# Reading an antibody interface with a rice ubiquitin-fold protein

The target is the ubiquitin-like domain of membrane-anchored ubiquitin-fold protein 4 from Oryza sativa subsp. japonica.

Target sequence: VEVKFRLFDGSDIGPLRCNAVATTVAALKDRVVADWPKDKTIVPKTANDVKLISGGKILENDKNIAQCRA

Starting antibody Fv: VH: EVQLVESGGGLVQPGGSLRLSCAASGFTFNIYDIHWVRQAPGKGLEWVAYILAQGSDTSYADSVKGRFTISADTSKNTAYLQMNSLRAEDTAVYYCARDFSTEGGDFGVFIPPFLGYWGQGTLVTVSS VL: DIQMTQSPSSLSASVGDRVTITCRASQSIDSYLAWYQQKPGKAPKLLIYSASSLQSGVPSRFSGSRSGTDFTLTISSLQPEDFATYYCQQSYDKPWTFGQGTKVEIK

Co-folded model of the target and the binder:
């Protein structure tokens, strides 16, 4: 699937192609930190400082994309 | 529009109890940290506690630990600060505040808090 | 706990002056530092986040900078509406502590 991330300030990362079953939320957090825009003055300390939100919920690290889409 | 409205302040005797409310609107309540920050008359700001309603993640300043309890009712979009064993030094204006992050997109990305939205405050006076 | 030592405690300045307020963290906090403005009888307002990023709606005369554990808020040309108390706050580690504040008075 292709996924887009909306950052805290309304800007975006992506779209990124991901395997919906193989890709965990933890891996998405790592990817967001790796692809973090260089022009942002705010920088997360680690991937664990990042909360991912979908469907009005904070996503759990051990879920995959397919589970978060339900 | 994001709004936070505190209520429940008043005059209470030492050793007494009081419950403050922070009524929230204009955002998805359960995904944001809601903070309480207080300010004694003529003094600076002191962080008190926060709650993240999803998962009931809470934390407290040492000065209130064991006496104050923060909670949330997601059906009412309201956070609460239950204050027990009140002391004169708890006299302050109590503000609730929310993290500045923007919602939206397929996946939203939030980071550690910077407090972008504040209520008007509610005064708590602890006096004989 | 991470202590935030703010200086000066107060200052007086004229309209048009360049004003500098500093905040020192007791340990590394990276750029997890915010600056707030508070006018009498009002709630604090976020001015600067992540040490140097200007919050939406904040005039460009406000700026923030970092050198190691030293952080600076600068008002390039002080205006009458900038009379207020200014606070820094770290959000690197709990508890998220504030500096003691700097009161800015307009002569």
């Amino acid at each position: 699937v292709e996924v887009k991330f909306r950052l805290f300030d309304g800007s975006d990362i992506g779209p990124l192609r991901c395997n919906a079953v193989a890709t965990t939320v933890a891996a998405l957090k790592d990817r967001v930190v790796a692809d973090w825009p260089k022009d942002k003055t705010i920088v997360p300390k680690t991937a664990n400082d990042v909360k991912l939100i979908s469907g009005g919920k904070i996503l759990e690290n051990d879920k995959n994309i397919a589970q978060c889409r339900a | 529009e994001v709004q936070l409205v505190e209520s429940g302040g008043g005059l209470v005797q030492p050793g007494g109890s009081l419950r403050l409310s922070c009524a929230a609107s204009g955002f998805t309540f359960n995904i944001y940290d809601i903070h309480w920050v207080r300010q004694a008359p003529g003094k600076g700001l002191e962080w008190v506690a926060y709650i993240l309603a999803q998962g009931s993640d809470t934390s407290y300043a040492d000065s209130v630990k064991g006496r104050f309890t923060i909670s949330a009712d997601t059906s009412k979009n309201t956070a609460y600060l239950q204050m027990n064993s009140l002391r004169a030094e708890d006299t302050a204006v109590y503000y609730c505040a929310r993290d500045f992050s923007t919602e939206g997109g397929d996946f939203g990305v939030f980071i550690p808090p910077f407090l972008g939205y504040w209520g008007q405050g509610t005064l708590v006076t602890v006096s004989s | 706990d991470i202590q935030m030592t703010q200086s000066p405690s107060s200052l007086s300045a004229s309209v048009g002056d360049r004003v500098t307020i500093t905040c020192r963290a007791s340990q590394s906090i990276d750029s997890y530092l915010a600056w707030y403005q508070q006018k009498p009888g009002k709630a604090p307002k976020l001015l600067i986040y992540s040490a140097s990023s200007l919050q939406s709606g904040v005039p460009s005369r406000f700026s923030g900078s970092r050198s190691g554990t030293d952080f600076t808020l600068t008002i390039s040309s002080l205006q009458p509406e900038d009379f207020a108390t200014y606070y820094c706050q770290q959000s690197y580690d709990k508890p998220w502590t504030f500096g003691q504040g700097t009161k800015v008075e307009i002569k």

The binder's CDR-H3 loop pairs its backbone with two target stretches, Lys4 to Phe8 and Lys51 to Ile53. CDR-H1 and CDR-H2 cover Gly56 to Ile58, while the light chain meets the loop around Ile42. Binder residues are marked VH or VL and numbered sequentially along each chain; unmarked residues are the target's. All structures and outcomes here are computed predictions, not measurements.

Each trial mutates the template, the best design so far.

## The strand edges and Phe8

What happens with VH Asn30Ser/Phe110Arg? VH Asn30 hydrogen-bonds to the Gly56 backbone, and VH Phe110 rests on Lys51 and Ile53.

Result: A predicted loss. The serine only grazes Gly56, and the arginine keeps the backbone bond to Lys51 but stops packing against it. A positive charge may be unwelcome beside that lysine, though either mutation could be responsible.

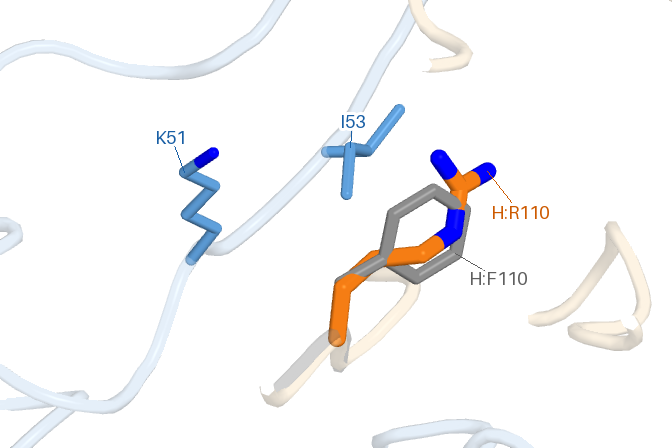
VH Phe110Arg beside Lys51 and Ile53, with the old side chain gray, the new one orange and target residues blue. Only one of the repeated predictions is pictured each time, with dashes for its possible hydrogen bonds; a bond that most other predictions lack is treated as absent in the text.

How does Phe8 respond to larger neighbours, VH Phe100Tyr/Ser101Arg and VL Tyr49Trp? All three original residues lie against it.

Result: The modelled interaction gets weaker. The arginine and tryptophan still meet Phe8, and the tryptophan reaches Asp9, but VH Tyr100 hardly touches the ring. The combined bulk may crowd this patch.

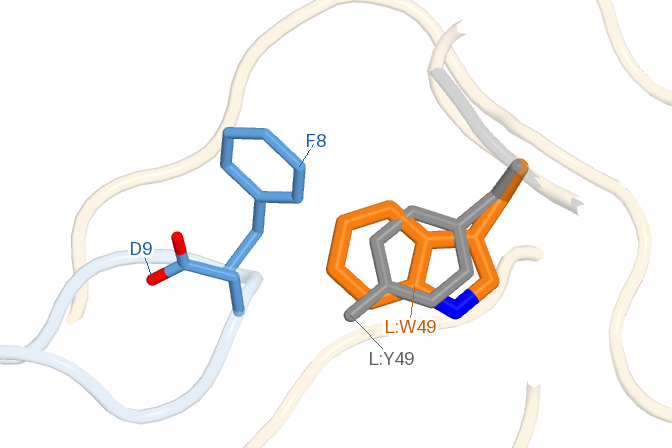
VL Tyr49Trp near Phe8 and Asp9, with the old binder laid onto the new pose.

What about VH Ile31Pro with VL Ser52His/Tyr92Trp? VH Ile31 contacts Ile53, Lys57 and Ile58, and its backbone bonds to Lys51. VL Ser52 brushes Thr41, and VL Tyr92 holds Lys45.

Result: A large predicted loss. The complex cannot be placed reliably, so contacts offer no explanation. Proline's restricted backbone might distort CDR-H1.

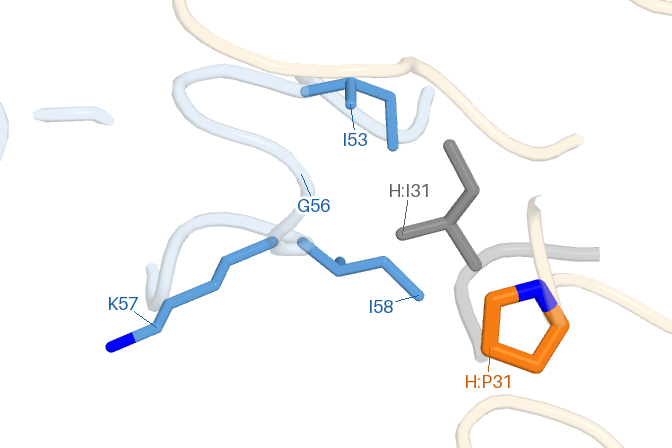
VH Ile31Pro laid onto the earlier pose, beside Ile53, Gly56, Lys57 and Ile58.

Where does VH Asp57Glu/Gly108Asp/Ile111Met rank? VH Asp57 has no steady partner, VH Gly108 pairs with the Ile53 backbone, and VH Ile111 touches Phe8 and Ile42.

Result: It ranks higher and becomes the template. The methionine adds Trp36 and Pro44 to the old contacts, the aspartate preserves the backbone pairing, and the glutamate stays unengaged. A longer, flexible side chain plausibly fills this hydrophobic patch better, although the methionine is not tested alone.

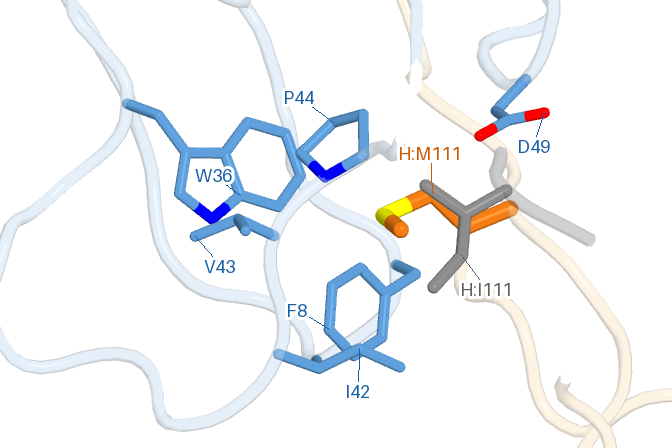
VH Ile111Met among Phe8, Trp36, Ile42 and Pro44.

## CDR-H1 and the centre of CDR-H3

Can VH Asn30Tyr/Asp33Val trade polar contacts for packing? VH Asn30 bonds to the Gly56 backbone, and VH Asp33 forms a salt bridge with Lys51.

Result: Predicted binding is sharply reduced, and no dependable pose emerges. The new shapes may fit CDR-H1 poorly, but the cause remains open.

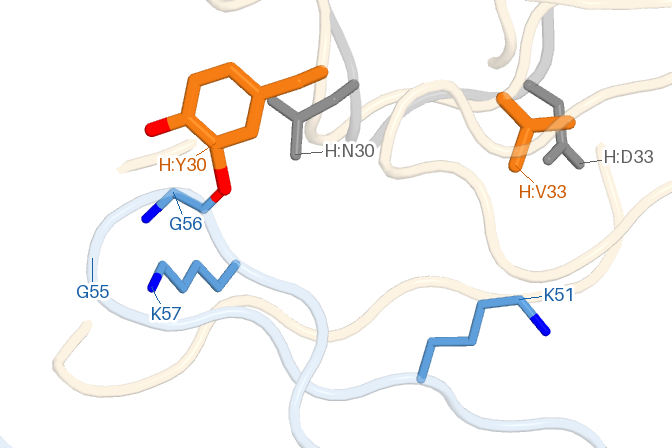
VH Asn30Tyr/Asp33Val near Lys51, Gly56 and Lys57.

What follows from VH Phe100Leu/Met111Ile, which restores the original isoleucine? Both template residues contact Phe8, and the methionine also meets Trp36, Ile42 and Pro44.

Result: The pair is predicted to be deleterious. The isoleucine falls short of Pro44, the leucine scarcely reaches Phe8, and VH Ser101 and VH Thr102 lose contacts with Phe8 too. This suggests that the phenylalanine and methionine together cover the patch better.

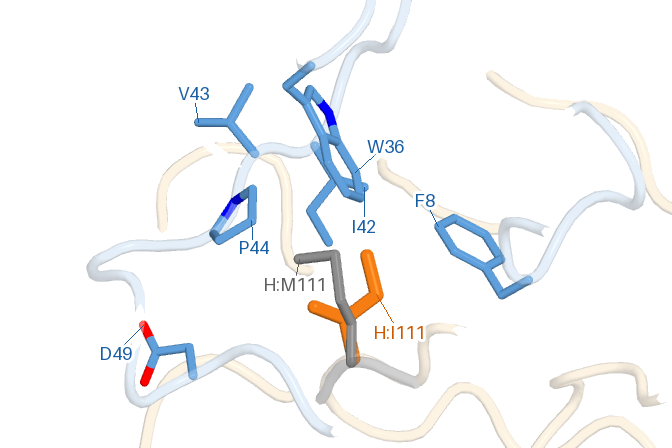
VH Met111Ile among Phe8, Trp36, Ile42 and Pro44.

How does the template take VH Asp33Glu/Asp108Gly with VL Tyr49Phe? VH Asp33 bridges to Lys51, VH Asp108 pairs with the Ile53 backbone, and VL Tyr49 leans on Phe8.

Result: Predicted binding is essentially unchanged, so the template stays. The salt bridge disappears, the glycine keeps the backbone bond, and the phenylalanine touches Phe8 and Asp9. Neither aspartate seems indispensable here, though new contacts from VH Asp106 to Val3 and Lys4 may compensate.

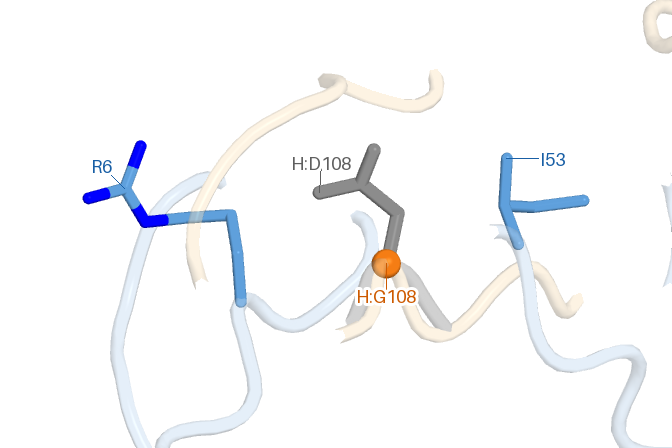
VH Asp108Gly beside Arg6 and Ile53.

What do two modest mutations, VH Gly105Ala/Asp108Asn, bring? The glycine skims Arg6, while the aspartate's backbone bonds to Ile53.

Result: The variant ranks lower. The alanine packs against Arg6 and the asparagine keeps the bond, but VH Thr102 leaves Arg6 and VH Phe107 loses Lys4 and Leu28. The loop may shift to accommodate the changes.

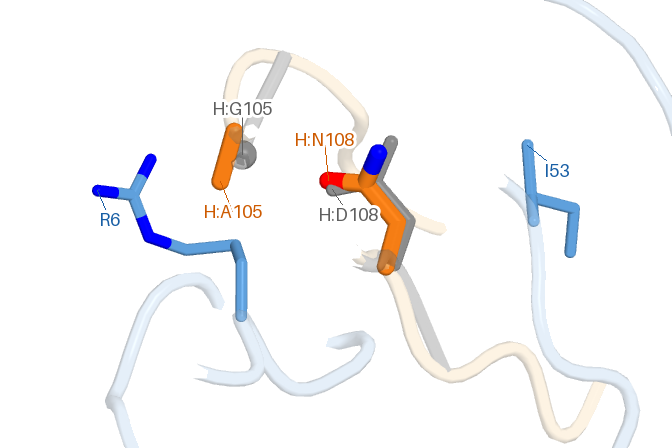
VH Gly105Ala/Asp108Asn with Arg6 and Ile53.

And VH Ile31Leu/Asp108Leu with VL Tyr32Asp? VH Ile31 covers Ile53, Lys57 and Ile58, and VH Asp108 pairs with Ile53. VL Tyr32 touches Ile42 and bonds to the Val43 backbone.

Result: The modelled interaction gets much weaker. VH Leu31 adds Gly56 and VL Asp32 bridges to Lys45, but the tyrosine's contacts vanish and VH Leu108 meets Ile53 without the backbone bond. The new contacts apparently cannot replace the old ones.

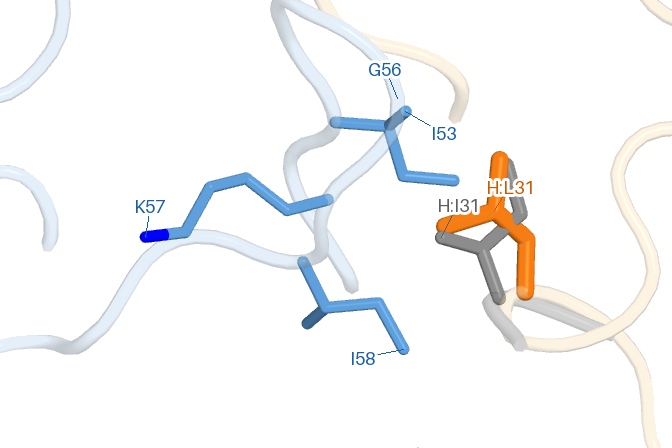
VH Ile31Leu against Ile53, Gly56, Lys57 and Ile58.

## Around Phe5 and the charged rim

What is the effect of VH Phe107Glu/Val109Asp/Pro112Ile? VH Phe107 sits among Val3, Phe5, Leu28, Ser54 and Leu59, and VH Val109 among Phe5, Leu7, Val32, Val50 and Leu52. VH Pro112 just reaches Asp49.

Result: The combination is predicted to be strongly deleterious, with no trustworthy pose. Burying carboxylates among hydrophobic residues strips them of water without supplying partners, a likely cause.

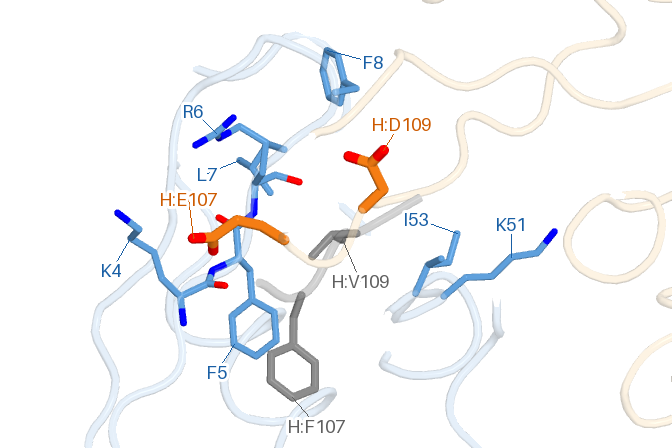
VH Phe107Glu/Val109Asp with Lys4 to Phe8, Lys51 and Ile53.

How does VH Ser101Asn/Asp106Glu fare? The serine contacts Phe8, and the aspartate bridges to Arg69 while its backbone bonds to Ser54.

Result: A large predicted gain, and this becomes the template. The glutamate keeps the same partners and the asparagine only grazes Phe8, so their own contacts explain little. Nearby, VH Thr102 now hydrogen-bonds to Arg6 and VH Asp108 forms a salt bridge with it, while VH Asn30 loses its bond to Gly56. Perhaps the pair lets the loop settle around Arg6 while still holding Arg69.

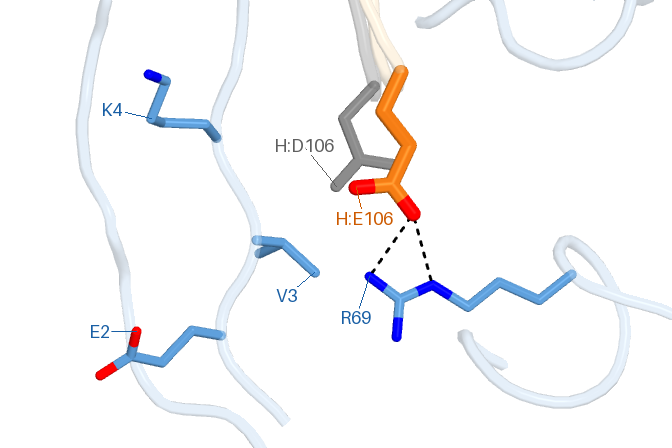
VH Asp106Glu near Glu2, Val3, Lys4 and Arg69.

What happens at the periphery with VH Gly55Glu and VL Asp30Arg? Neither original residue touches the target consistently.

Result: The pair is predicted to be neutral and is not kept. The glutamate reaches Ile58 and the arginine Lys45, but such contacts by long, flexible side chains may be worth little.

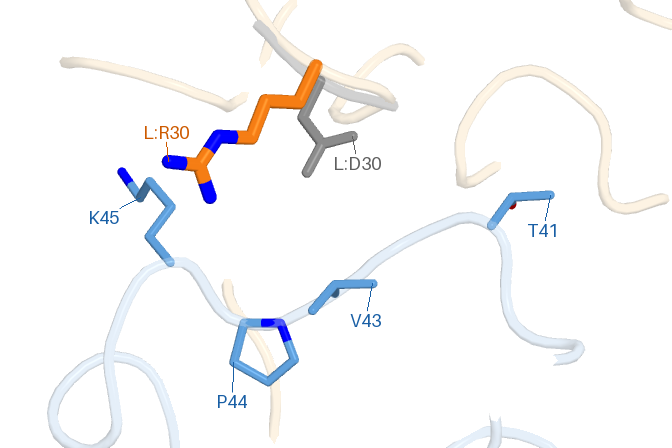
VL Asp30Arg near Thr41, Val43, Pro44 and Lys45.

How do different rings fare in VH Phe100Tyr/Phe107His, together with VL Asp30Glu? VH Phe100 touches Phe8, VH Phe107 meets Val3, Phe5, Ser54 and Leu59, and VL Asp30 has no steady partner.

Result: The design ranks far lower. The tyrosine retains Phe8 and the glutamate stays free, but the histidine loses the phenylalanine's packing and backbone pairing, merely brushing Arg6 and Ile53. Histidine is probably too polar for this pocket.

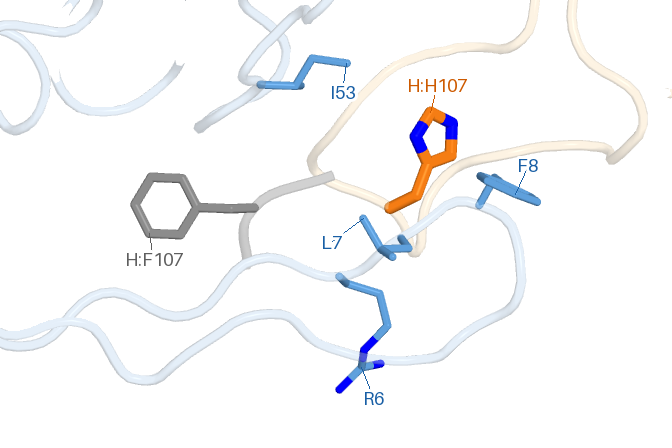
VH Phe107His near Arg6, Leu7, Phe8 and Ile53, with the old binder laid onto the new pose.

## CDR-H3 and its light-chain flank

What comes of VH Phe110Tyr with VL Ser31Val? The phenylalanine lies across Lys51 and Ile53, and the serine bonds to the Thr41 backbone.

Result: Predicted binding is greatly reduced. The tyrosine stops packing against Lys51, and the valine exchanges the Thr41 bond for contact with Ile42. VH Thr102 and VH Asp108 also lose their bonds to Arg6, suggesting a disturbance that travels along the loop.

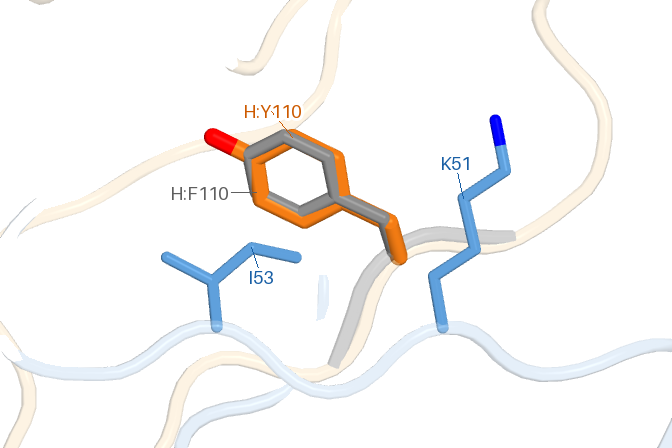
VH Phe110Tyr beside Lys51 and Ile53.

What about VH Phe107Asp/Met111Tyr? The phenylalanine occupies the pocket by Phe5, and the methionine spans Phe8, Trp36, Ile42 and Pro44.

Result: The predicted loss is large. The aspartate keeps Phe5 and bonds to Ser54 but gives up Val3 and Leu59. The tyrosine trades Phe8 for Asp49 and Val50. Lost hydrophobic packing at VH 107 is again a plausible cause, though not an isolated one.

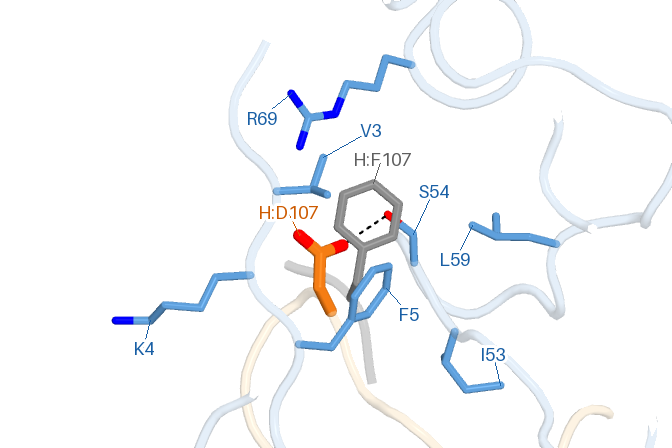
VH Phe107Asp with Val3, Phe5, Ser54 and Leu59.

Where do the conservative mutations VH Glu103Gln/Asp108Glu and VL Tyr32Phe lead? VH Glu103 skims Arg6 and Gly56, and VH Asp108 links Arg6 and Ile53. VL Tyr32 touches Ile42 and Lys45 and bonds to the Val43 and Lys45 backbones.

Result: The modelled interaction weakens. VH Glu108 keeps Ile53 but loses the salt bridge, and VL Phe32 retains only Ile42. Both the acid's length and the tyrosine's hydroxyl may matter.

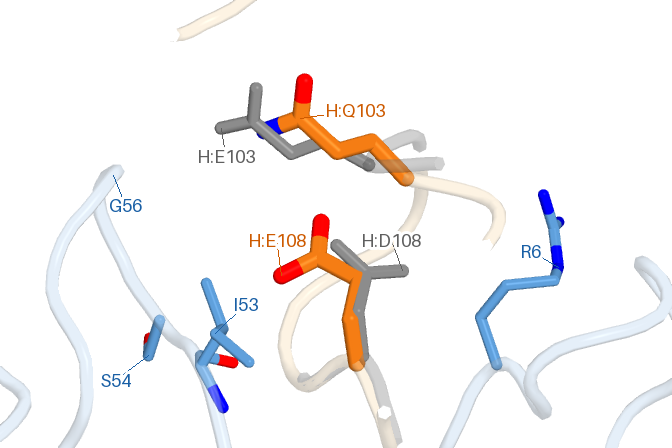
VH Glu103Gln/Asp108Glu near Arg6, Ile53, Ser54 and Gly56.

What does VH Gly104Glu/Phe110Pro do? The glycine lightly touches Arg6, while the phenylalanine covers Lys51 and Ile53 and pairs with the Lys51 backbone.

Result: It ranks lower. The glutamate gains a salt bridge to Arg6, but VH Thr102 loses its bonds there. The proline keeps the packing without the backbone bond, and VH Asp33 releases Lys51. Proline's lack of an amide hydrogen probably interrupts the strand pairing.

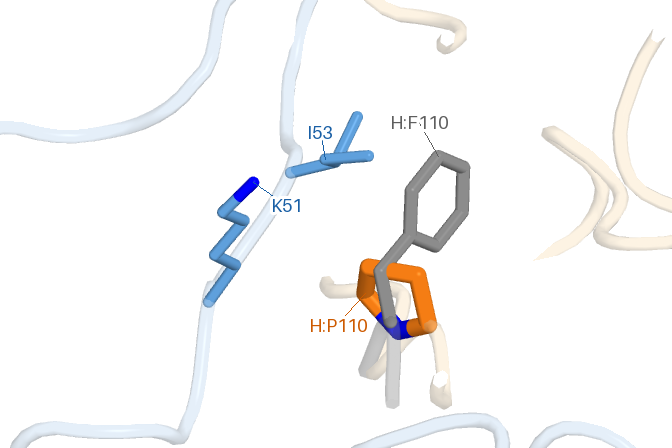
VH Phe110Pro beside Lys51 and Ile53.

## The whole interface

The best design carries VH Asp57Glu/Ser101Asn/Asp106Glu/Gly108Asp/Ile111Met with VL unchanged. It ranks far above the start, and its interface is confidently predicted.

Final sequences: VH: EVQLVESGGGLVQPGGSLRLSCAASGFTFNIYDIHWVRQAPGKGLEWVAYILAQGSETSYADSVKGRFTISADTSKNTAYLQMNSLRAEDTAVYYCARDFNTEGGEFDVFMPPFLGYWGQGTLVTVSS VL: DIQMTQSPSSLSASVGDRVTITCRASQSIDSYLAWYQQKPGKAPKLLIYSASSLQSGVPSRFSGSRSGTDFTLTISSLQPEDFATYYCQQSYDKPWTFGQGTKVEIK

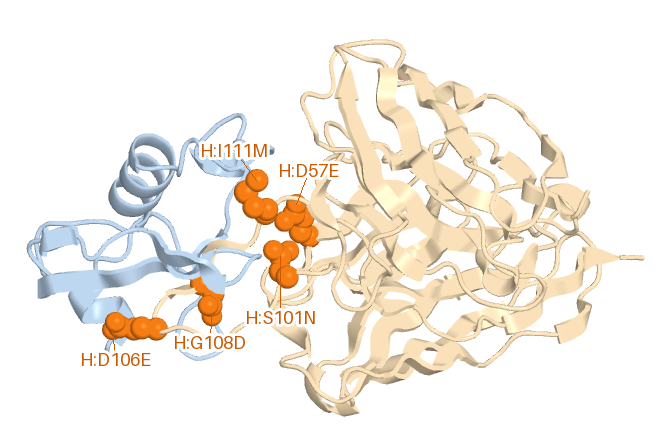
The final complex, with the target pale blue, the binder pale orange and side chains that differ from the start as orange spheres.

The predictions favor a CDR-H3 that pairs its backbone with Arg6, Lys51 and Ile53 while presenting hydrophobic side chains. VH Phe107 and VH Val109 fill the region around Phe5, VH Phe110 covers Lys51 and Ile53, and flexible VH Met111 reaches from Phe8 to Trp36 and Pro44.

Around this core, they favor VH Glu106 facing Arg69, in company with VH Asn101, and VH Thr102 and VH Asp108 engaging Arg6. They also favor keeping VH Phe100 on Phe8 and the hydroxyls of VL Ser31 and VL Tyr32 along the backbone from Thr41 to Lys45.

They disfavor polar or charged residues at VH 107, an acid at VH 109, proline where the backbone bonds to the target, and changes that loosen the bonds to Arg6. Because the mutations come in groups, each single-position preference remains an inference.